The starting design is a nanobody that sits against a helical face of its target, an HTH hxlR-type domain-containing protein from Bacteroidota.

Target sequence: MLSIKDALEAVEGRWKLLILYSLCSGPKRFSEIGREVAGITDKTLAKELKALQANKLIKRDVYDTSPPTVEYTITKHGRSLNKVLYELWNWGLAHRKEVIGK

Starting nanobody: QVQLVETGGGLVQAGGSLRLSCAASGRSISGYSVAWFRQAPGTEREFVALITKNGRTNYADSVKGRFVISRDNDKNMAYLQMNSLKSEDTAIYYCGALFDFLIPLPVEADDINYWGQGTQVTVSS

Predicted starting complex, target first:
Amino acid sequence: MLSIKDALEAVEGRWKLLILYSLCSGPKRFSEIGREVAGITDKTLAKELKALQANKLIKRDVYDTSPPTVEYTITKHGRSLNKVLYELWNWGLAHRKEVIGK
Amino acid sequence: QVQLVETGGGLVQAGGSLRLSCAASGRSISGYSVAWFRQAPGTEREFVALITKNGRTNYADSVKGRFVISRDNDKNMAYLQMNSLKSEDTAIYYCGALFDFLIPLPVEADDINYWGQGTQVTVSS
Repeated sequence: MLSIKDALEAVEGRWKLLILYSLCSGPKRFSEIGREVAGITDKTLAKELKALQANKLIKRDVYDTSPPTVEYTITKHGRSLNKVLYELWNWGLAHRKEVIGK
Repeated sequence: QVQLVETGGGLVQAGGSLRLSCAASGRSISGYSVAWFRQAPGTEREFVALITKNGRTNYADSVKGRFVISRDNDKNMAYLQMNSLKSEDTAIYYCGALFDFLIPLPVEADDINYWGQGTQVTVSS
């Protein structure tokens, strides 16, 4: 039961999956993610990135440039969610048929 | 369940062209990315090309500028146009479908949810 709770918390809310989706095309800076995730505020984005990083779904890299460049990258652990979401998506289709009839 | 069948393989002279087709059945591929991989004898499957559900493409460096991936969701088909073929392109070509959400770049073989059975491409010098 605790493992399922941890999994649910890792992807919960409106933003975490959308942020991961944005990062699937490659490393991005904070402002790039903010432009791609419609409606997210900078305050919320910072909070969500911190949570995703704490769960090792993304990594944050700082490069010695002038000025310093910070990039976020989806990790292999983050990418592994695709198979989980696939199974959840399939279950959701069957669930919708059961509840709504189609 | 998505079932995938590749066609269009065969023997072709170096410098020639082939068009591979990937026919899907069971479900629409509109919710999936489609990728082509290839495998020469004694090697692991190698990524060739990807087309996302939204039409964005990605190619292995070895095929950029020569191969074009495309899809036709209404016909439940994907295609790989292979031009300027080289002997190094000789392989079994597999199409694969993967759930189109958190697509990694590069795509690895173990990311694929459904595989076709493959079609042989042989490029003679």

Residues are numbered sequentially along each chain, not by an antibody scheme. All structures and binding changes described here are computed predictions, not experimental observations.

The nanobody binds in the model mainly through CDR3. Its Phe99 rests on target Leu85, Tyr86 and Trp89, and its Phe101 on target Leu17, Tyr21 and Leu85. Its Leu102 nestles among target Leu20, Tyr21, Cys24, Leu81, Asn82 and Leu85. The backbone at positions 99 and 102 hydrogen-bonds to target Asn82, and that of Asp110 to target Lys83. Binder Tyr32, Asn113 and Tyr114 gather around target Tyr86, while Arg27 of CDR1 hydrogen-bonds to target Asn90. Each round makes substitutions in the parent, the best nanobody so far, and is judged against it.

What happens when Leu102Phe puts an aromatic ring in CDR3? The variant comes out far behind in the prediction. Leucine fills a mostly hydrophobic pocket between target Leu20, Tyr21, Cys24, Leu81 and Leu85, whereas the variant cannot be placed reliably on the target. Phenylalanine is also hydrophobic, so its larger, flatter shape is the likely difficulty.

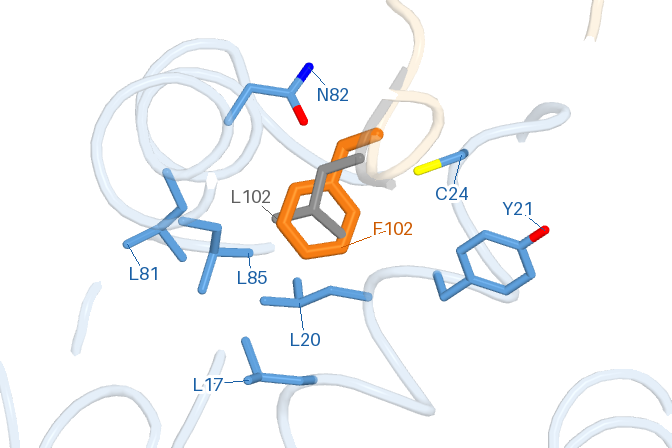
Leu102Phe is shown near target Leu20, Tyr21, Cys24 and Leu81, with the old side chain gray, the new one orange and target residues blue. The close-ups each come from a single predicted structure, whose polar contacts are dashed; some don't hold up in repeat predictions, and the text doesn't count them.

How does Leu105Lys, further along the loop, fare? It is predicted to be damaging. The leucine only grazes target Cys24, yet with lysine the model finds no dependable binding position. So light a contact does not explain the result, though the leucine may help shape the loop.

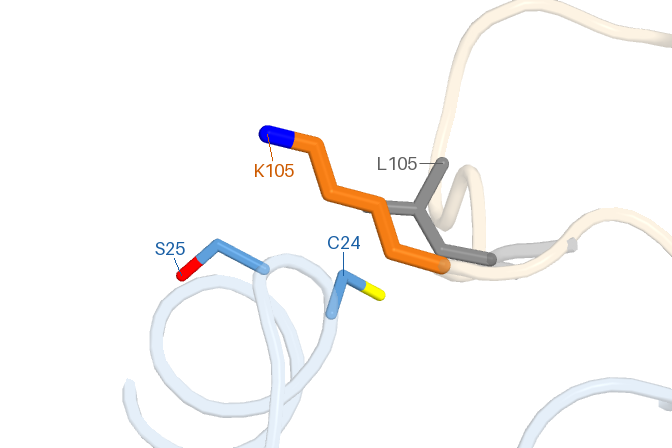
Leu105Lys is shown beside target Cys24 and Ser25.

What do Phe99Trp and Pro104Gly do together? The pair comes out ahead in the prediction and becomes the parent. Tryptophan keeps the backbone hydrogen bond to target Asn82 and the packing on Leu85, Tyr86 and Trp89, and here it also leans on Asn82. Glycine gives up proline's packing on target Arg79, merely brushing it and Cys24, while binder Tyr32 gains a hydrogen bond to target Tyr86. A broader ring could cover the patch better and glycine could relax the loop, but this round cannot divide the credit.

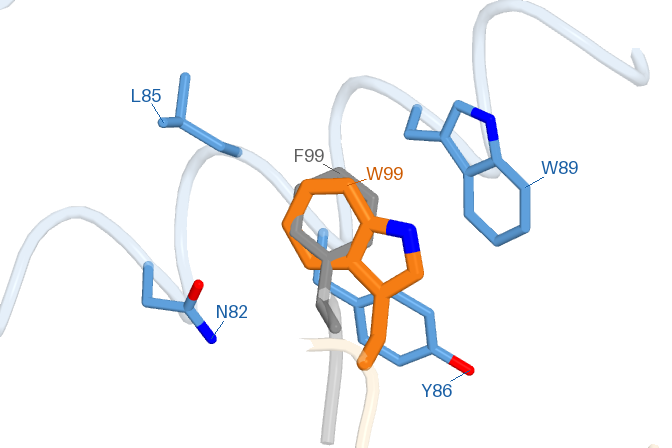
Phe99Trp is shown with target Asn82, Leu85, Tyr86 and Trp89.

How does Trp99Met compare with this parent? It falls far behind in the prediction. The ring's packing on target Leu85, Tyr86 and Trp89 gives way to an uncertain placement of the whole nanobody. Methionine is hydrophobic but slender and flexible, which suggests that this patch favors a broad, rigid face.

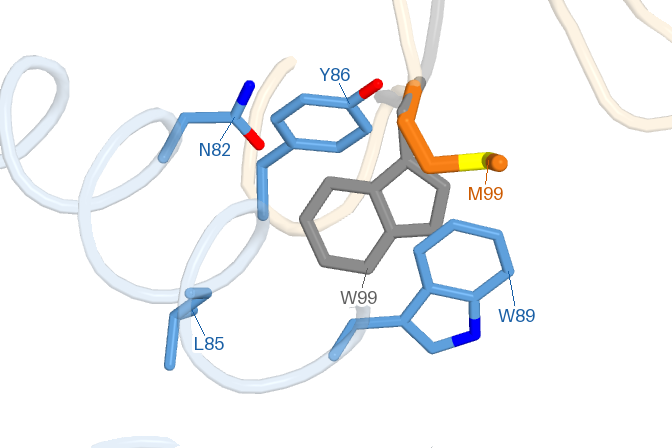
Trp99Met is shown against target Asn82, Leu85, Tyr86 and Trp89.

And if Trp99Met is combined with Asn113Trp? The combination is predicted to be severely damaging, with no reliable arrangement of the complex. Asn113 lies against target Tyr86 in the parent, and a ring there does not make up for the one removed from position 99. Since Trp99Met alone has a similar effect, little is learned about position 113.

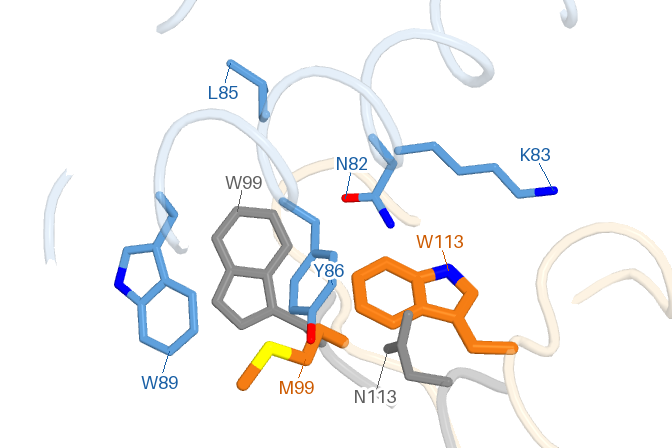
Trp99Met and Asn113Trp are shown near target Asn82, Lys83, Tyr86 and Trp89.

What follows from Asp111Glu, which lengthens a CDR3 side chain by one carbon? The substitution is predicted to be advantageous and is carried forward. Aspartate has no lasting contact with the target, but glutamate forms a salt bridge with target Arg79. Nearby, binder Asp110 gains a salt bridge to target Lys76, and the backbones of Pro106 and Ile112 hydrogen-bond to target Arg79 and Lys83 respectively. The charge is unchanged, so the added reach probably helps settle this stretch against the target's basic residues.

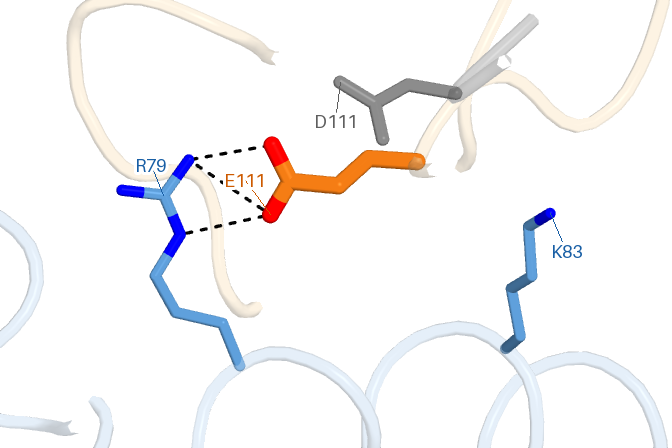
Asp111Glu is shown with target Arg79 and Lys83.

What is the effect of Tyr32Ala with Trp99Leu? The variant trails the parent by a wide margin in the prediction and has no trustworthy pose. In the parent, Tyr32 of CDR1 both packs against and hydrogen-bonds to target Tyr86, which Trp99 also touches. Alanine can supply neither the ring nor the hydroxyl, and leucine covers less than tryptophan. Either loss could be responsible.

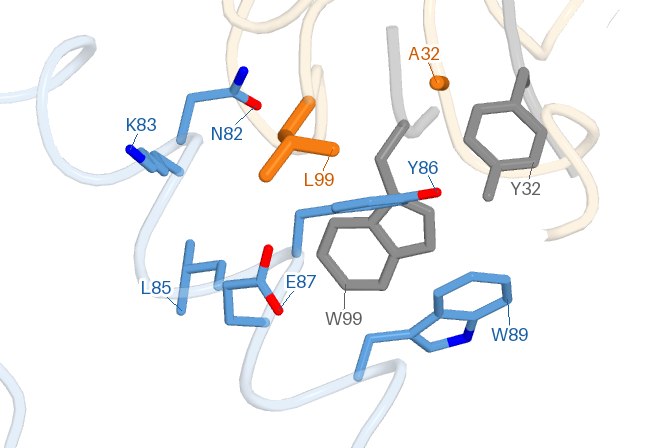
Trp99Leu and Tyr32Ala are shown near target Asn82, Leu85, Tyr86 and Trp89.

Where does Ile103Val, the removal of one methyl group, leave the design? It comes out ahead in the prediction, making this the new parent. Isoleucine lightly touches target Cys24 and Asn82, and valine only Cys24. No new contact accounts for the gain, although a smaller neighbor might let binder Leu102 sit more comfortably.

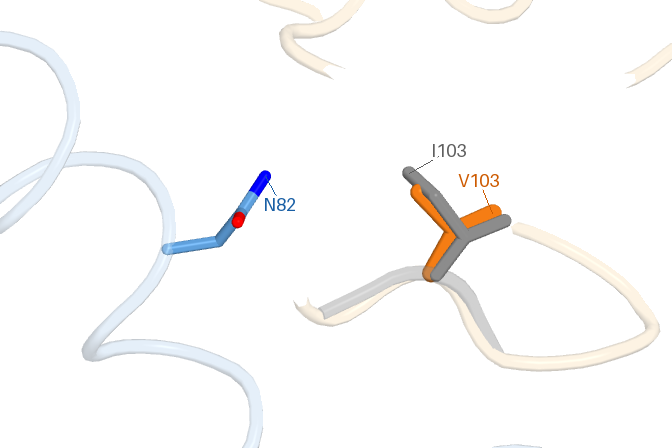
Ile103Val is shown beside target Asn82.

How do Leu102Tyr and Gly104Asp perform? Together they are predicted to be very damaging, and the binding position becomes uncertain. Tyrosine brings a bulky ring and a hydroxyl to the pocket by target Leu20, Tyr21 and Leu81. Aspartate adds a charged side chain where glycine skims target Cys24 and Arg79. The earlier phenylalanine result makes position 102 a likely cause, but leaves the aspartate's effect unknown.

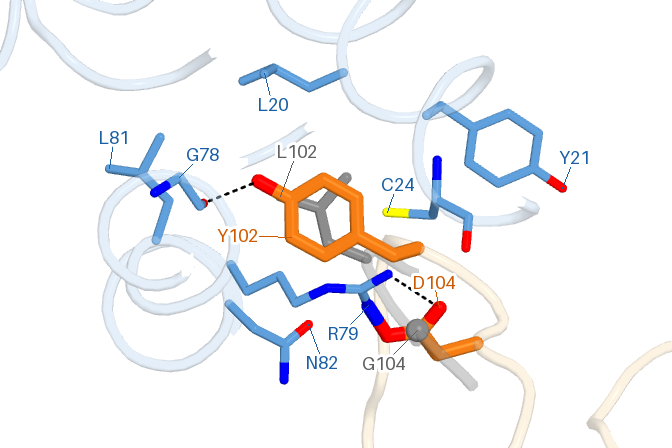
Leu102Tyr and Gly104Asp are shown near target Leu20, Tyr21, Cys24 and Arg79.

What about Arg27Tyr paired with Trp99Phe? This pair comes out behind in the prediction. By now, binder Arg27 hydrogen-bonds to target Tyr86 and Asn90 and lies against Trp89, whereas tyrosine holds no stable contact. Phenylalanine retains the packing and backbone hydrogen bond at position 99. Elsewhere, binder Leu102 regains a contact with target Leu85, and Ile112 loses its bond to target Lys83. The contacts point toward the missing arginine, though neither substitution is isolated.

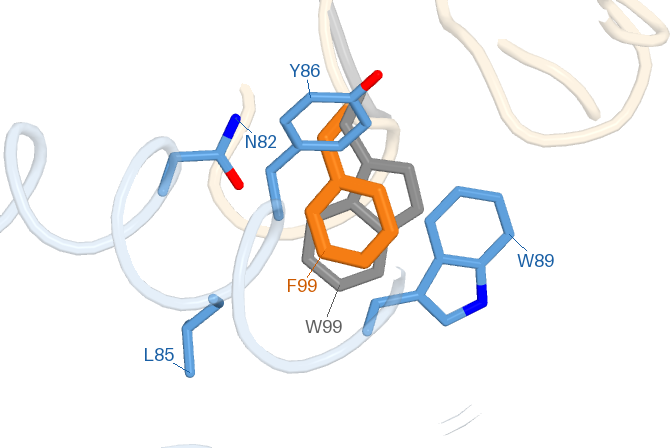
Trp99Phe is shown with target Asn82, Leu85, Tyr86 and Trp89.

How does the design respond to Val103Met and Glu111Leu? It drops far behind in the prediction, without a well-defined pose. Leucine cannot form glutamate's salt bridge to target Arg79, and methionine adds length where valine just reaches target Cys24. Hydrophobic bulk is plausibly a poor trade for the charge pair, but the methionine may contribute too.

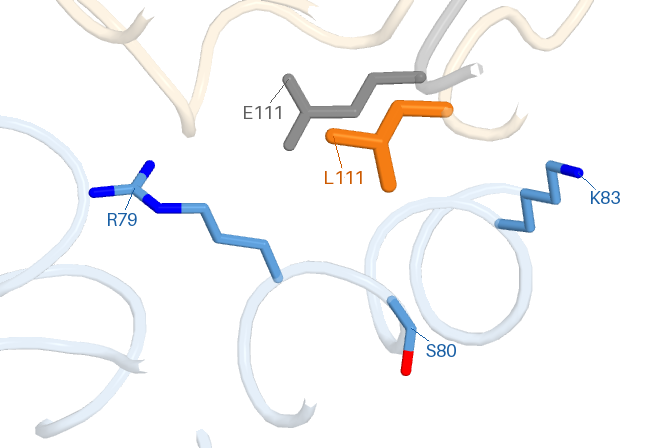
Glu111Leu is shown near target Arg79, Ser80 and Lys83.

What comes of Leu102Ala with Glu111Lys? The predicted damage is large, and the model cannot settle on a complex. Alanine would leave much of the pocket by target Leu20 and Leu81 empty. Lysine would put a positive charge opposite target Arg79, replacing attraction with likely repulsion. Their separate costs are unknown.

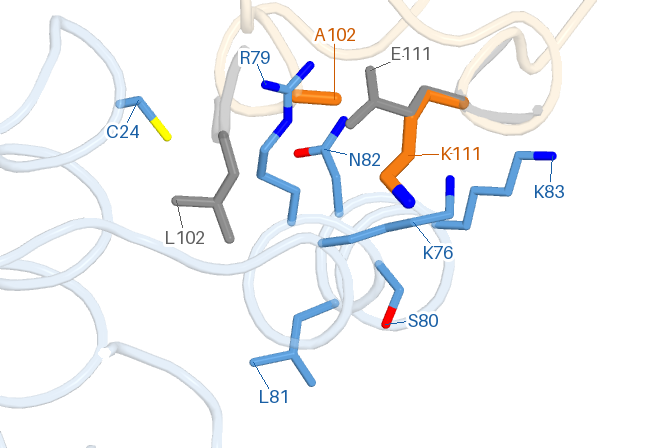
Leu102Ala and Glu111Lys are overlaid on the parent's pose near target Cys24, Arg79, Leu81 and Lys83.

How does Trp99Asn fare on its own? It is predicted to be highly damaging, leaving the nanobody with no convincing placement. A small polar amide offers little to target Leu85, Tyr86 and Trp89, where tryptophan packs. Asparagine could in principle keep the backbone bond to target Asn82, so the missing ring is the likelier cause, as with methionine.

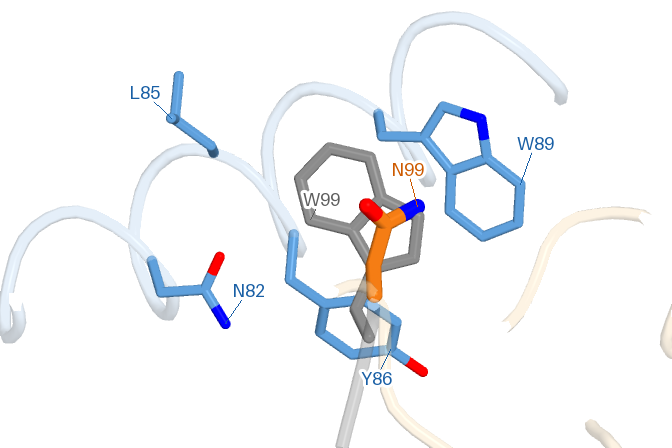
Trp99Asn is shown with target Asn82, Leu85, Tyr86 and Trp89.

What happens with Glu111Asp and Tyr114Leu? The variant lands far behind in the prediction. Aspartate loses the salt bridge to target Arg79 and only brushes Lys83. Leucine scarcely meets target Tyr86, where the CDR3 tyrosine packs and hydrogen-bonds. Other links go too: binder Arg27 to target Tyr86, Asp110 to target Lys76, and Ile112 to target Lys83. The shorter acid largely undoes the contacts gained with Asp111Glu, and the lost ring probably adds to the cost.

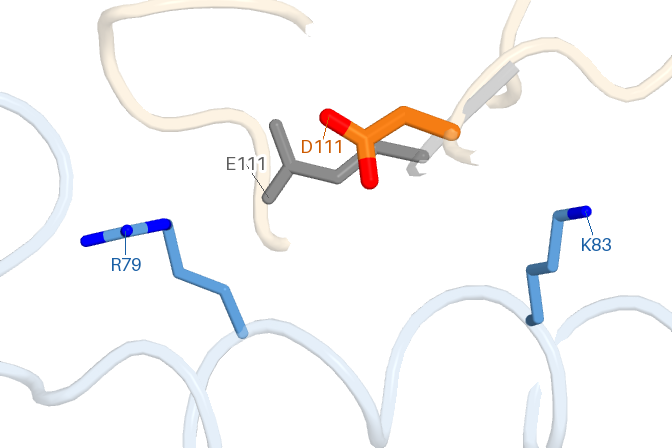
Glu111Asp is shown beside target Arg79 and Lys83.

What do Pro106Thr and Ile112Arg bring? They are predicted to be strongly damaging, and no reliable pose emerges. Both original residues bond through their backbones, Pro106 to target Arg79 and Ile112 to target Lys83, so those contacts alone do not explain the result. Threonine may loosen a bend that proline holds, and arginine may be repelled by the basic surface.

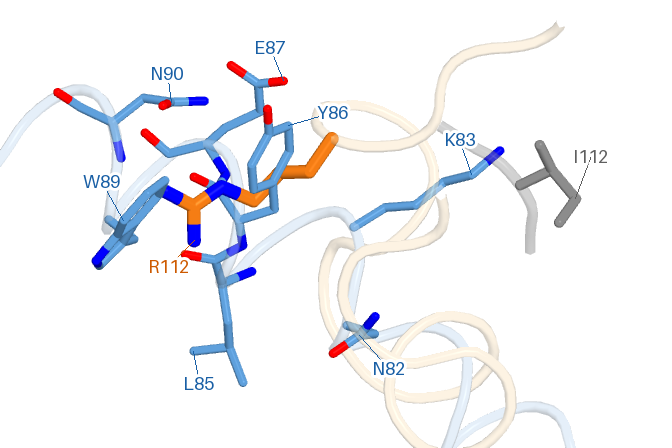
Ile112Arg is overlaid on the parent's pose near target Asn82, Lys83 and Tyr86.

How does Arg27Leu with Leu102Tyr compare? The prediction puts it far behind, with its position on the target unresolved. Leucine cannot make arginine's hydrogen bonds to target Tyr86 and Asn90, and tyrosine probably crowds the pocket by target Leu20, Tyr21 and Cys24. This fits the other rings tried at position 102, although tyrosine is again not tested alone.

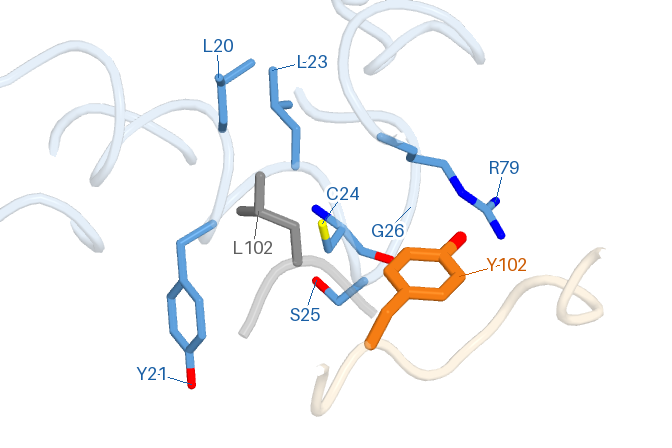
Leu102Tyr is overlaid on the parent's pose near target Leu20, Tyr21 and Cys24.

And how does Arg27Leu do alongside Tyr114Asp? This pairing comes out behind in the prediction. Leu27 keeps no consistent hold on the target, Asp114 only grazes target Tyr86, and binder Ile112 loses its backbone bond to target Lys83. Both substitutions remove hydrogen-bond partners of target Tyr86, so both may matter. A pose survives here, which suggests that Leu102Tyr drives the heavier loss in the previous round.

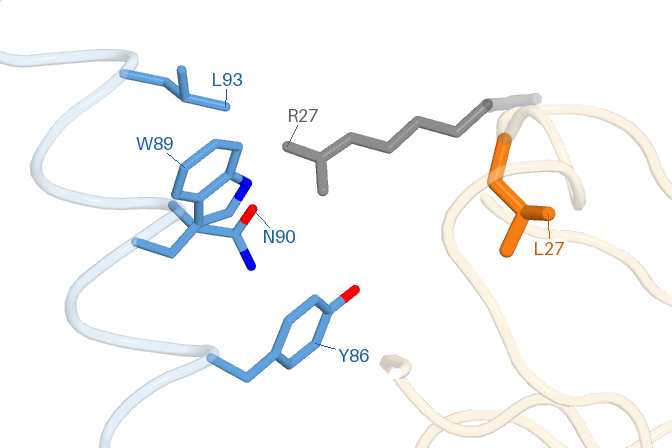
Arg27Leu is shown with target Tyr86, Trp89, Asn90 and Leu93.

The best design overall carries Phe99Trp, Ile103Val, Pro104Gly and Asp111Glu. It comes out far ahead of the start in the prediction, with a confidently modelled interface that also includes a salt bridge from binder Glu108 to target Lys76.

Final nanobody: QVQLVETGGGLVQAGGSLRLSCAASGRSISGYSVAWFRQAPGTEREFVALITKNGRTNYADSVKGRFVISRDNDKNMAYLQMNSLKSEDTAIYYCGALWDFLVGLPVEADEINYWGQGTQVTVSS

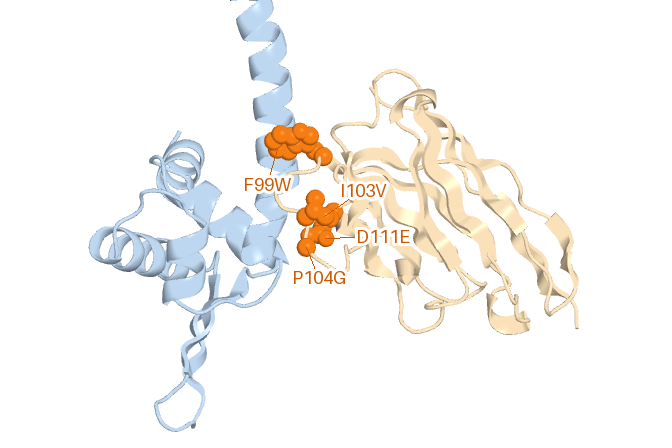
The whole final complex is shown with the target pale blue, the binder pale orange and the side chains that differ from the start as orange spheres.

Against this target, the predictions favor a large aromatic side chain at binder position 99, covering target Leu85, Tyr86 and Trp89. Tryptophan appears in the best design and phenylalanine keeps the contacts, while every variant without a ring there falls far behind. They favor leucine at 102, in the pocket by target Leu20, Tyr21, Cys24 and Leu81, with the backbone at both positions bonded to target Asn82. The neighboring Phe101 also packs on the target but is never varied.

For the basic edge formed by target Lys76, Arg79 and Lys83, the predictions favor acidic partners, especially a glutamate at 111 long enough to reach Arg79. Around target Tyr86 they favor keeping binder Arg27, Tyr32 and Tyr114, which combine packing with hydrogen bonds, though that evidence comes from paired substitutions. Within the loop they favor valine at 103 and retaining Leu105 and Pro106, with Gly104 supported only in company with Trp99. The changes they suggest avoiding are a non-aromatic residue at 99, a ring or a very small side chain at 102, a shorter or non-acidic residue at 111, and added positive charge at 105 or facing the basic edge.